Minibinder variants against bacterial nitrogen regulatory protein P-II 2

The starting design was a helical minibinder of 93 residues that lay against its target, the bacterial nitrogen regulatory protein P-II 2, with its second and fifth helices.

Target sequence: MQLVTAIIQPFMVDRLTRALRKANVPGYTVIDVEGSVNVADEPVSAMPRVRVDVAVNDARADEVMEIMANTVRTHQKGDGIVYAIPISRFVHIETGKADMKALE

Starting design: SVAAQIRWVKETLAKYAGALRNDKIVQAEIETFQKYLEQQPGSGEAVKVLRDTAGKVPLERLQALLEYLEKNPGDEDVLDLLKAIMRQAVANN

Predicted structure:
Amino acid sequence: MQLVTAIIQPFMVDRLTRALRKANVPGYTVIDVEGSVNVADEPVSAMPRVRVDVAVNDARADEVMEIMANTVRTHQKGDGIVYAIPISRFVHIETGKADMKALE
Amino acid sequence: SVAAQIRWVKETLAKYAGALRNDKIVQAEIETFQKYLEQQPGSGEAVKVLRDTAGKVPLERLQALLEYLEKNPGDEDVLDLLKAIMRQAVANN
Repeated sequence: MQLVTAIIQPFMVDRLTRALRKANVPGYTVIDVEGSVNVADEPVSAMPRVRVDVAVNDARADEVMEIMANTVRTHQKGDGIVYAIPISRFVHIETGKADMKALE
Repeated sequence: SVAAQIRWVKETLAKYAGALRNDKIVQAEIETFQKYLEQQPGSGEAVKVLRDTAGKVPLERLQALLEYLEKNPGDEDVLDLLKAIMRQAVANN
């Protein structure tokens, strides 16, 4: 399993979650954060950002990363980043299952 | 619904107008959003609102965008911006 994380502009969050829903992503987590983007050019040292986390099977990680990047890309400074990290152990709390089969 | 979201934006904007009036973070978010909209086909009316308000404080620019959105409730991009700014206003106050 992979944890796919995007750090994006706040006005893009609903656009991103709509795209994830259309792609049948089973769930996501949204976290309000602050980030520094090119500190030499901005009026403040940190800007509001949104972190969106998605746990997916390995087979879908590249697809989900591409959906997230393409949905929010404007080709301007501050577009953000998307990355994936392996989840070494996973448990769906409701079912006790250690895989994504029940979520897909 | 879209109508309920617009009403919430309007109520929240009125509630936090003082905090939003000269907010430099909001000004930077509006400027980033304008650059995005200028790349979108069919966004000419919303871009015009932003250009016509370029010399105004963030609060007045948000109020102009809300007036536009009330007449153009299908503009998802403008609604998404206003919702994001209102969530930040609530979280910070």

Binder F33, Y36, L81 and A84 surrounded target F11. Along helix 2, binder I25 and A28 rested on the target stretch from P43 to P48, and Y36 hydrogen-bonded to target R15. On helix 5, binder K83 and R87 formed salt bridges with target D14, while binder D80 paired with target R18 but also sat near the like charge of D14.

All structures and effects on binding described here were computed, not measured. Each variant was built on and compared with the working design, the best up to that point. Edits always refer to binder residues.

1. A28->K and T32->A changed helix 2, where A28 had rested on target P43 and M47, and T32 had grazed target Q9 and Q76. The variant was a better predicted binder and became the working design. K28 lay against target M47, and A32 lightly touched target Q9 and F11. Lysine's long aliphatic stem may suit methionine, and alanine favors a helix more than threonine does, but the two effects were not separated.

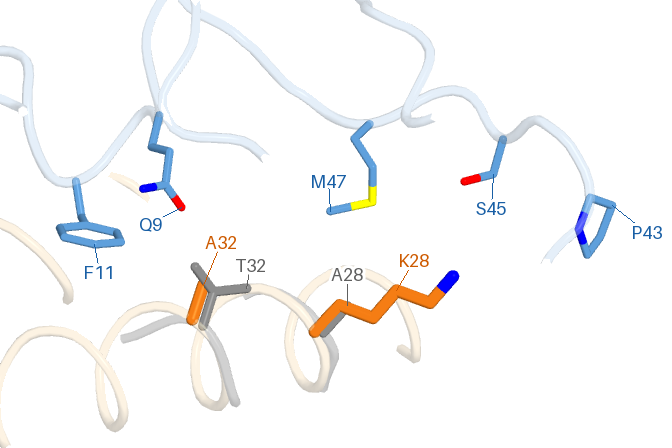
A28->K and T32->A near target Q9, F11 and M47, with old side chains in gray, new ones in orange and target residues in blue. Only one of the repeated predictions is pictured each time, with dashes for its possible hydrogen bonds; the text goes by what most predictions agree on, which may be fewer bonds.

2. E29->A and A32->V replaced residues with only light contacts, E29 to target P10, M47 and P48, and A32 to target Q9 and F11. The pair was predicted to weaken binding greatly and was dropped. A29 lost touch with the target, while V32 added nothing. Binder I25 also left target M47, and binder Q39 lost the hydrogen bond it had been making to the target T74 backbone, suggesting that helix 2 had shifted.

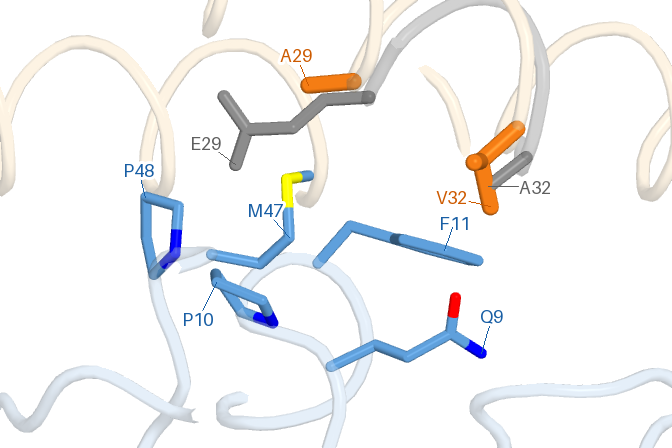
A32->V and E29->A beside target Q9, P10, F11, M47 and P48.

3. R7->A removed a helix 1 arginine that had no lasting target contact, and A32->T restored threonine beside target Q9 and F11. This variant scored below the working design. A7 stayed clear of the target, and T32 again grazed target Q9 and Q76. That fits a preference for alanine at 32, although losing R7 could have affected the binder's own fold.

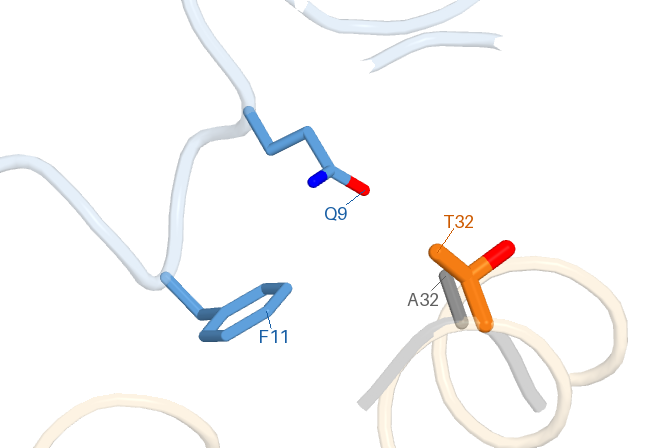
A32->T next to target Q9 and F11.

4. K35->N shortened a helix 2 residue lying against target Q76, and E76->Y replaced a helix 5 glutamate at the fringe of target R18. The result was a poorer predicted binder, and neither edit was kept. N35 gained a hydrogen bond to target Q76, and Y76 still only skimmed target R18. The new bond may not have repaid the loss of a helix-friendly lysine or of a negative charge near the arginine.

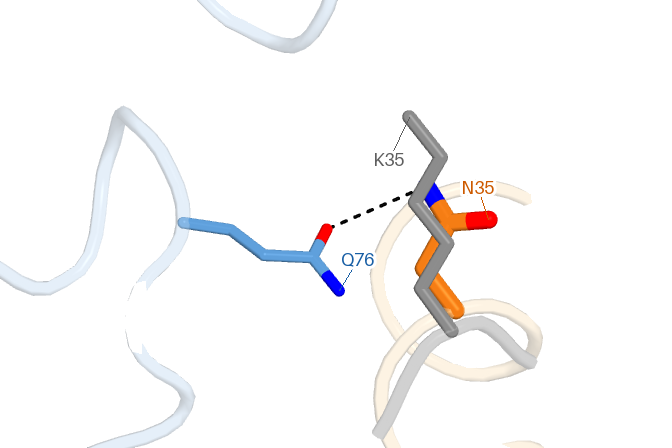
K35->N beside target Q76.

5. K28->E reversed the charge next to target M47, and D80->E lengthened the aspartate that paired with target R18 close to target D14. Together they were predicted to weaken binding sharply. E28 kept its contact with M47, but E80 lost the salt bridge and pressed against D14. Trading an attraction for closer contact with a like charge probably hurt, though the edit at 28 may have contributed.

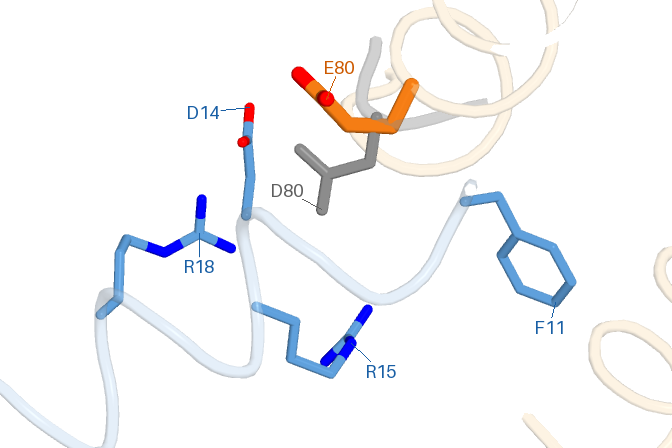
D80->E among target F11, D14, R15 and R18.

6. F33->W enlarged a ring that touched target F11, and Q88->A trimmed a helix 5 residue resting on target P48. The variant scored far below the working design. W33 still met F11, but A88 no longer reached the target. Binder E29 settled onto target P10, while binder L81 lost F11 and binder I25 and Q39 lost target M47 and T74, respectively. The bulkier indole may have pried open the cluster around F11.

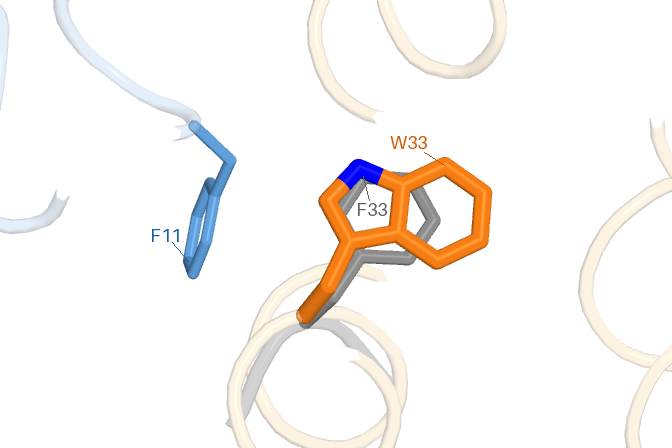
F33->W against target F11.

7. Y36->I replaced the ring that contacted target F11, M12 and T74 and hydrogen-bonded to target R15, and R87->Y removed what was then a salt bridge to target D32. This was a much poorer predicted binder. It could not be placed reliably on the target, so its contacts were unknown. A short, branched isoleucine probably could not cover the same surface as a ring, and the lost charge may have added to the cost.

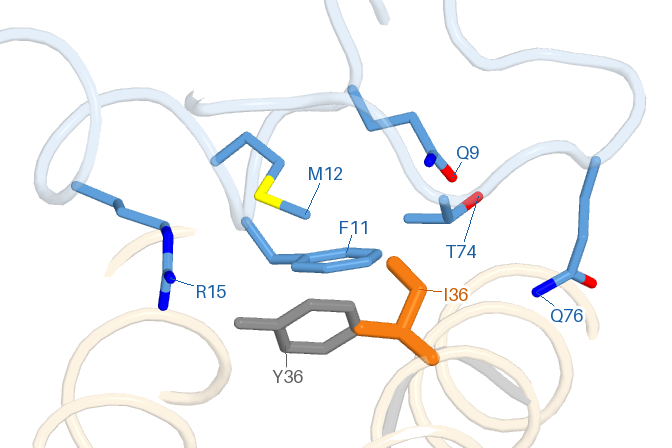
Y36->I overlaid on the earlier design's pose, near target F11, M12, R15 and T74.

8. A54->S, in a loop, and A91->R, near the end of helix 5, changed alanines that had no stable contact with the target. The variant scored above the working design and replaced it. S54 remained away from the interface, whereas R91 reached target D32 on a strand. A long, positive side chain beside this acidic residue was the likelier source of the gain, although the model showed packing and no salt bridge.

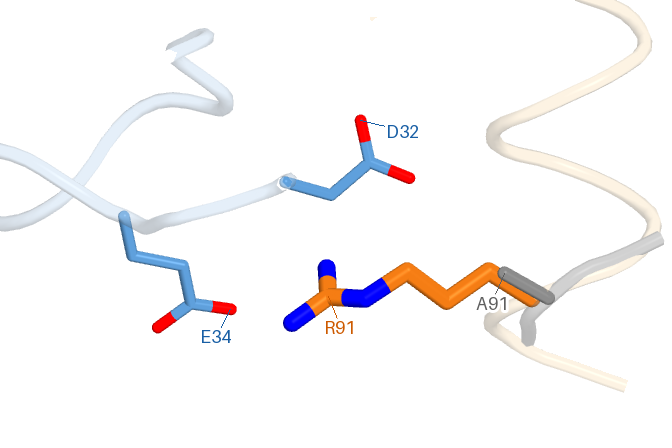
A91->R near target D32 and E34.

9. E76->M altered the glutamate at the edge of target R18, and L81->P replaced a leucine lying against target F11. These edits were predicted to weaken binding severely. M76 leaned on R18, P81 still touched F11, and binder E29 and A32 drew closer to F11. However, binder I25, A84 and Q88 lost target M47, P10 and P48, respectively. Proline lacks the backbone NH that a helix needs, so it probably distorted helix 5.

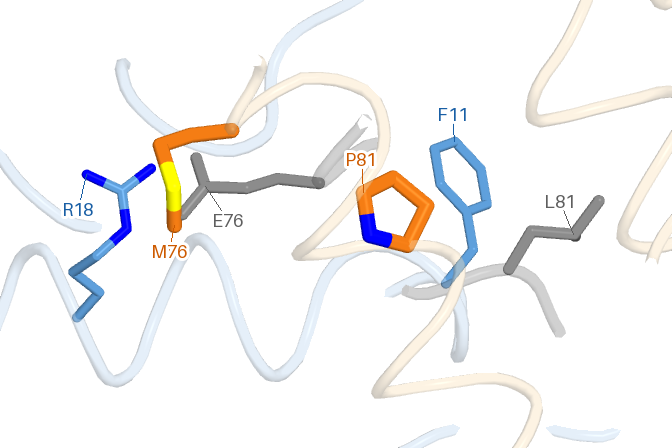
L81->P and E76->M with target F11 and R18.

10. E76->Q neutralized the glutamate near target R18, and R87->K swapped an arginine that by then only brushed target V13. The variant scored about level with the working design and was not adopted. Binder Q76 lay against R18, and K87 lightly touched target D14. Both substitutions were conservative and at the margin of the interface, which may explain why they were tolerated.

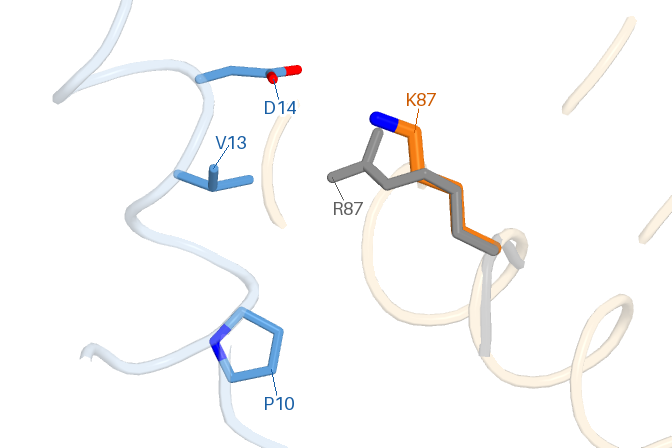
R87->K near target P10, V13 and D14.

11. R87->L removed the charge beside target V13, and Q88->N shortened the glutamine that spanned target P10 and P48. A far poorer predicted binder resulted. L87 made no lasting contact, and N88 held P48 but lost P10. The shorter reach at 88 and the missing positive charge near target D14 were both plausible causes.

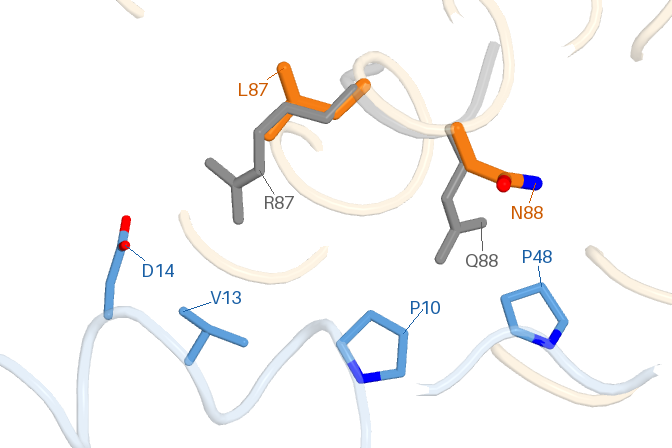
Q88->N and R87->L around target P10, V13, D14 and P48.

12. E76->Q and R87->Q changed the light contacts with target R18 and V13, while A84->G removed a methyl group tucked against target P10 and F11. The combination scored well below the working design. Binder Q76 again lay against R18, but neither G84 nor Q87 held on to the target. Since E76->Q had been tolerated in variant 10, the other edits were the likelier causes. Glycine both gives up packing and loosens a helix.

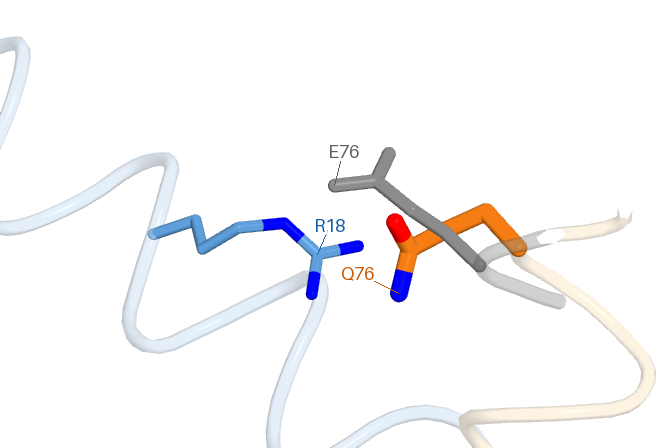
E76->Q beside target R18.

13. K35->V changed the contact with target Q76, Y36->D replaced the ring lying across target F11, M12, R15 and T74, and E76->W added bulk near target R18. The set was predicted to weaken binding drastically, and no dependable bound arrangement emerged. Placing a small, charged aspartate on a largely nonpolar patch was the most obvious liability, though it was not tested alone.

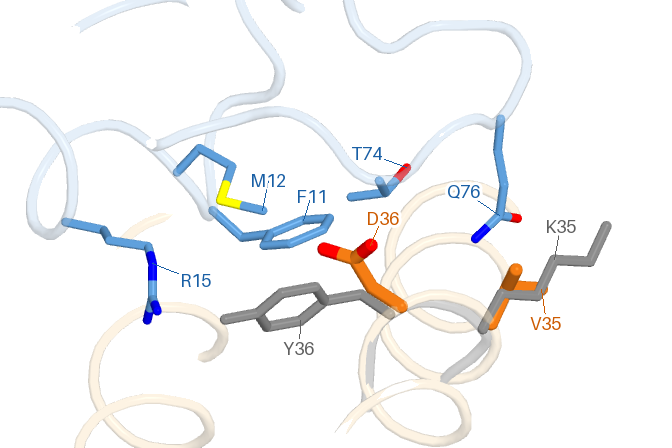
Y36->D and K35->V superimposed on the earlier design's pose, with target F11, M12, R15, T74 and Q76.

14. K35->T, Q39->N and K83->Y replaced, in order, the contact with target Q76, the hydrogen bond to the target T74 backbone and a salt bridge to target D14. The variant was a poorer predicted binder. T35 kept its contact, but N39 only grazed target Q76, and Y83 only grazed D14. Asparagine was apparently too short to reach the backbone, and tyrosine had no charge to offer the aspartate.

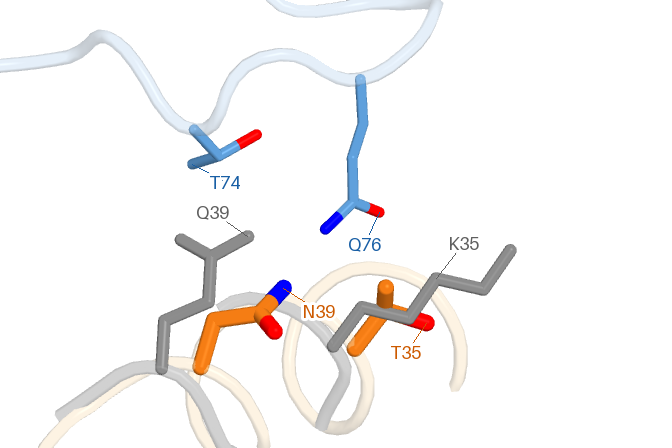
Q39->N and K35->T near target T74 and Q76.

15. D77->E lengthened a helix 5 residue salt-bridged to target R15, R87->Y replaced the arginine near target V13, and Q88->R changed the contact with target P10 and P48. This variant scored far below the working design. E77 preserved the salt bridge, while Y87 had no stable contact and R88 kept only P48. As in variant 11, losing both the charge at 87 and the contact between 88 and P10 was a likely cost.

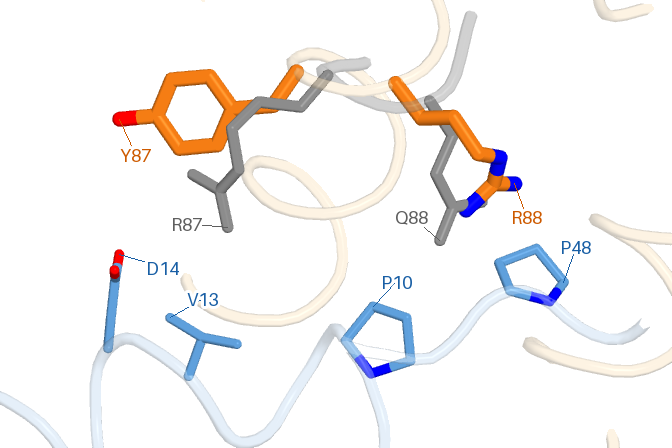
Q88->R and R87->Y by target P10, V13, D14 and P48.

16. Y36->F removed the hydroxyl from the ring that touched target F11, M12 and T74 and hydrogen-bonded to target R15. It came with L37->K, at a position off the interface, and D77->E, at the salt bridge to R15. The edits were predicted to strengthen binding, and all three entered the working design. F36 lay against the same target residues, R15 included, so the hydrogen bond appeared dispensable. K37 stayed off the target, E77 kept the salt bridge, and binder E76 closed onto target R18. A better fit along these arginines may have helped, but no single edit could be credited.

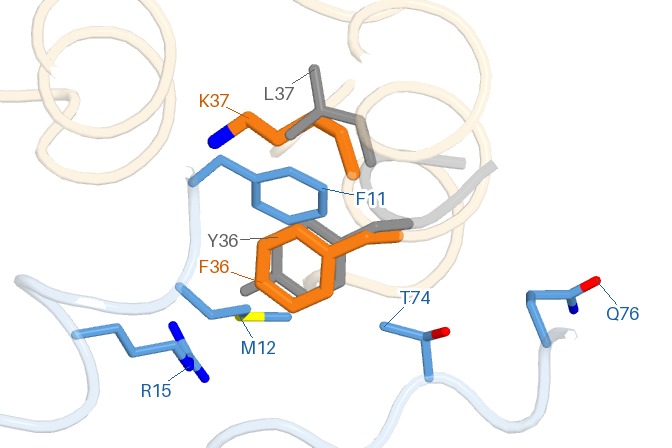
Y36->F and L37->K with target F11, M12, R15, T74 and Q76.

17. I25->D put a charge against target M47 and P48, K35->E reversed the charge beside target Q76, and F36->A removed the ring covering target F11, M12, R15 and T74. The variant was a much poorer predicted binder. D25 kept only P48, and A36 only T74. E35 made a backbone hydrogen bond to Q76, and binder E29 moved onto target P10 and F11, but binder Q39, A84 and Q88 lost T74, F11 and P48, respectively. The new contacts seemingly could not replace the lost nonpolar packing.

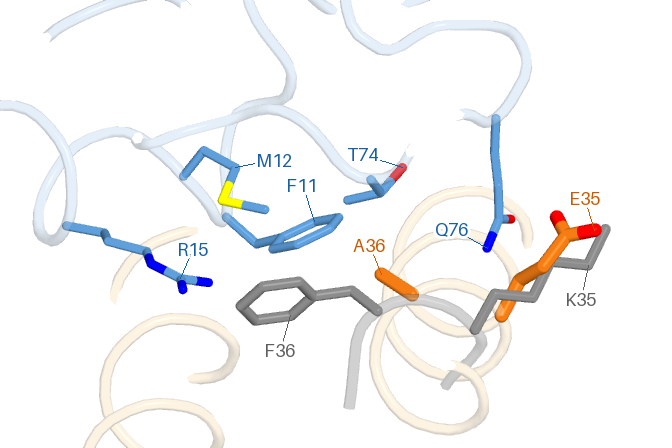
F36->A and K35->E near target F11, M12, R15, T74 and Q76.

18. E29->Y and A32->L enlarged residues that skirted target F11 and its neighbors, and D80->R reversed the charge between target D14 and R18. The variant fell far below the working design in score, and its position on the target was too uncertain to assign contacts. Arginine might have suited D14, but it would also have faced R18 with a like charge, and the larger helix 2 residues may have crowded F11.

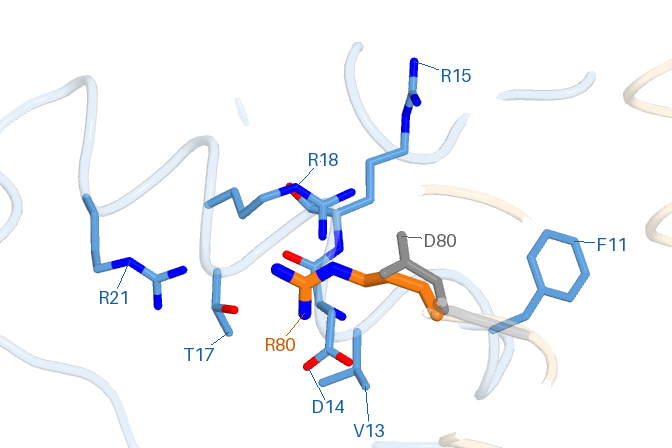
D80->R laid over the earlier design's pose, among target F11, D14, R15 and R18.

The best design overall was variant 16, which carried A28->K, T32->A, Y36->F, L37->K, A54->S, D77->E and A91->R. It was a far better predicted binder than the starting design, and its interface was modelled with confidence.

Final design: SVAAQIRWVKETLAKYAGALRNDKIVQKEIEAFQKFKEQQPGSGEAVKVLRDTSGKVPLERLQALLEYLEKNPGDEEVLDLLKAIMRQAVRNN

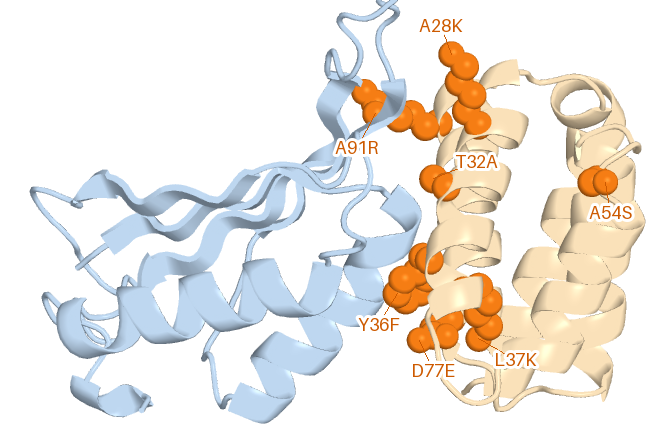
The whole final complex, with the target in pale blue, the binder in pale orange and side chains that differ from the start as orange spheres.

Because edits always came in groups, the preferences at single positions remained inferences. The predictions favored a snug nonpolar cluster around target F11: an aromatic ring at binder 36, phenylalanine at 33, leucine at 81, and alanines at 32 and 84. Beside it, they favored binder I25 and the long stem of K28 on target M47, and Q88 spanning target P10 and P48. Binder K35 and Q39 supplied the reach to target Q76 and the T74 backbone.

Along helix 5, the predictions favored charges matched to the target: an acid at binder 77 for target R15, aspartate at 80 with glutamate or glutamine at 76 for target R18, lysine at 83 for target D14, arginine or lysine at 87, and arginine at 91 near target D32. They disfavored variants that lost the ring at 36, added bulk at 32 or 33, put proline or glycine into helix 5, lengthened or reversed the acid at 80, or broke the contact between binder 88 and target P10.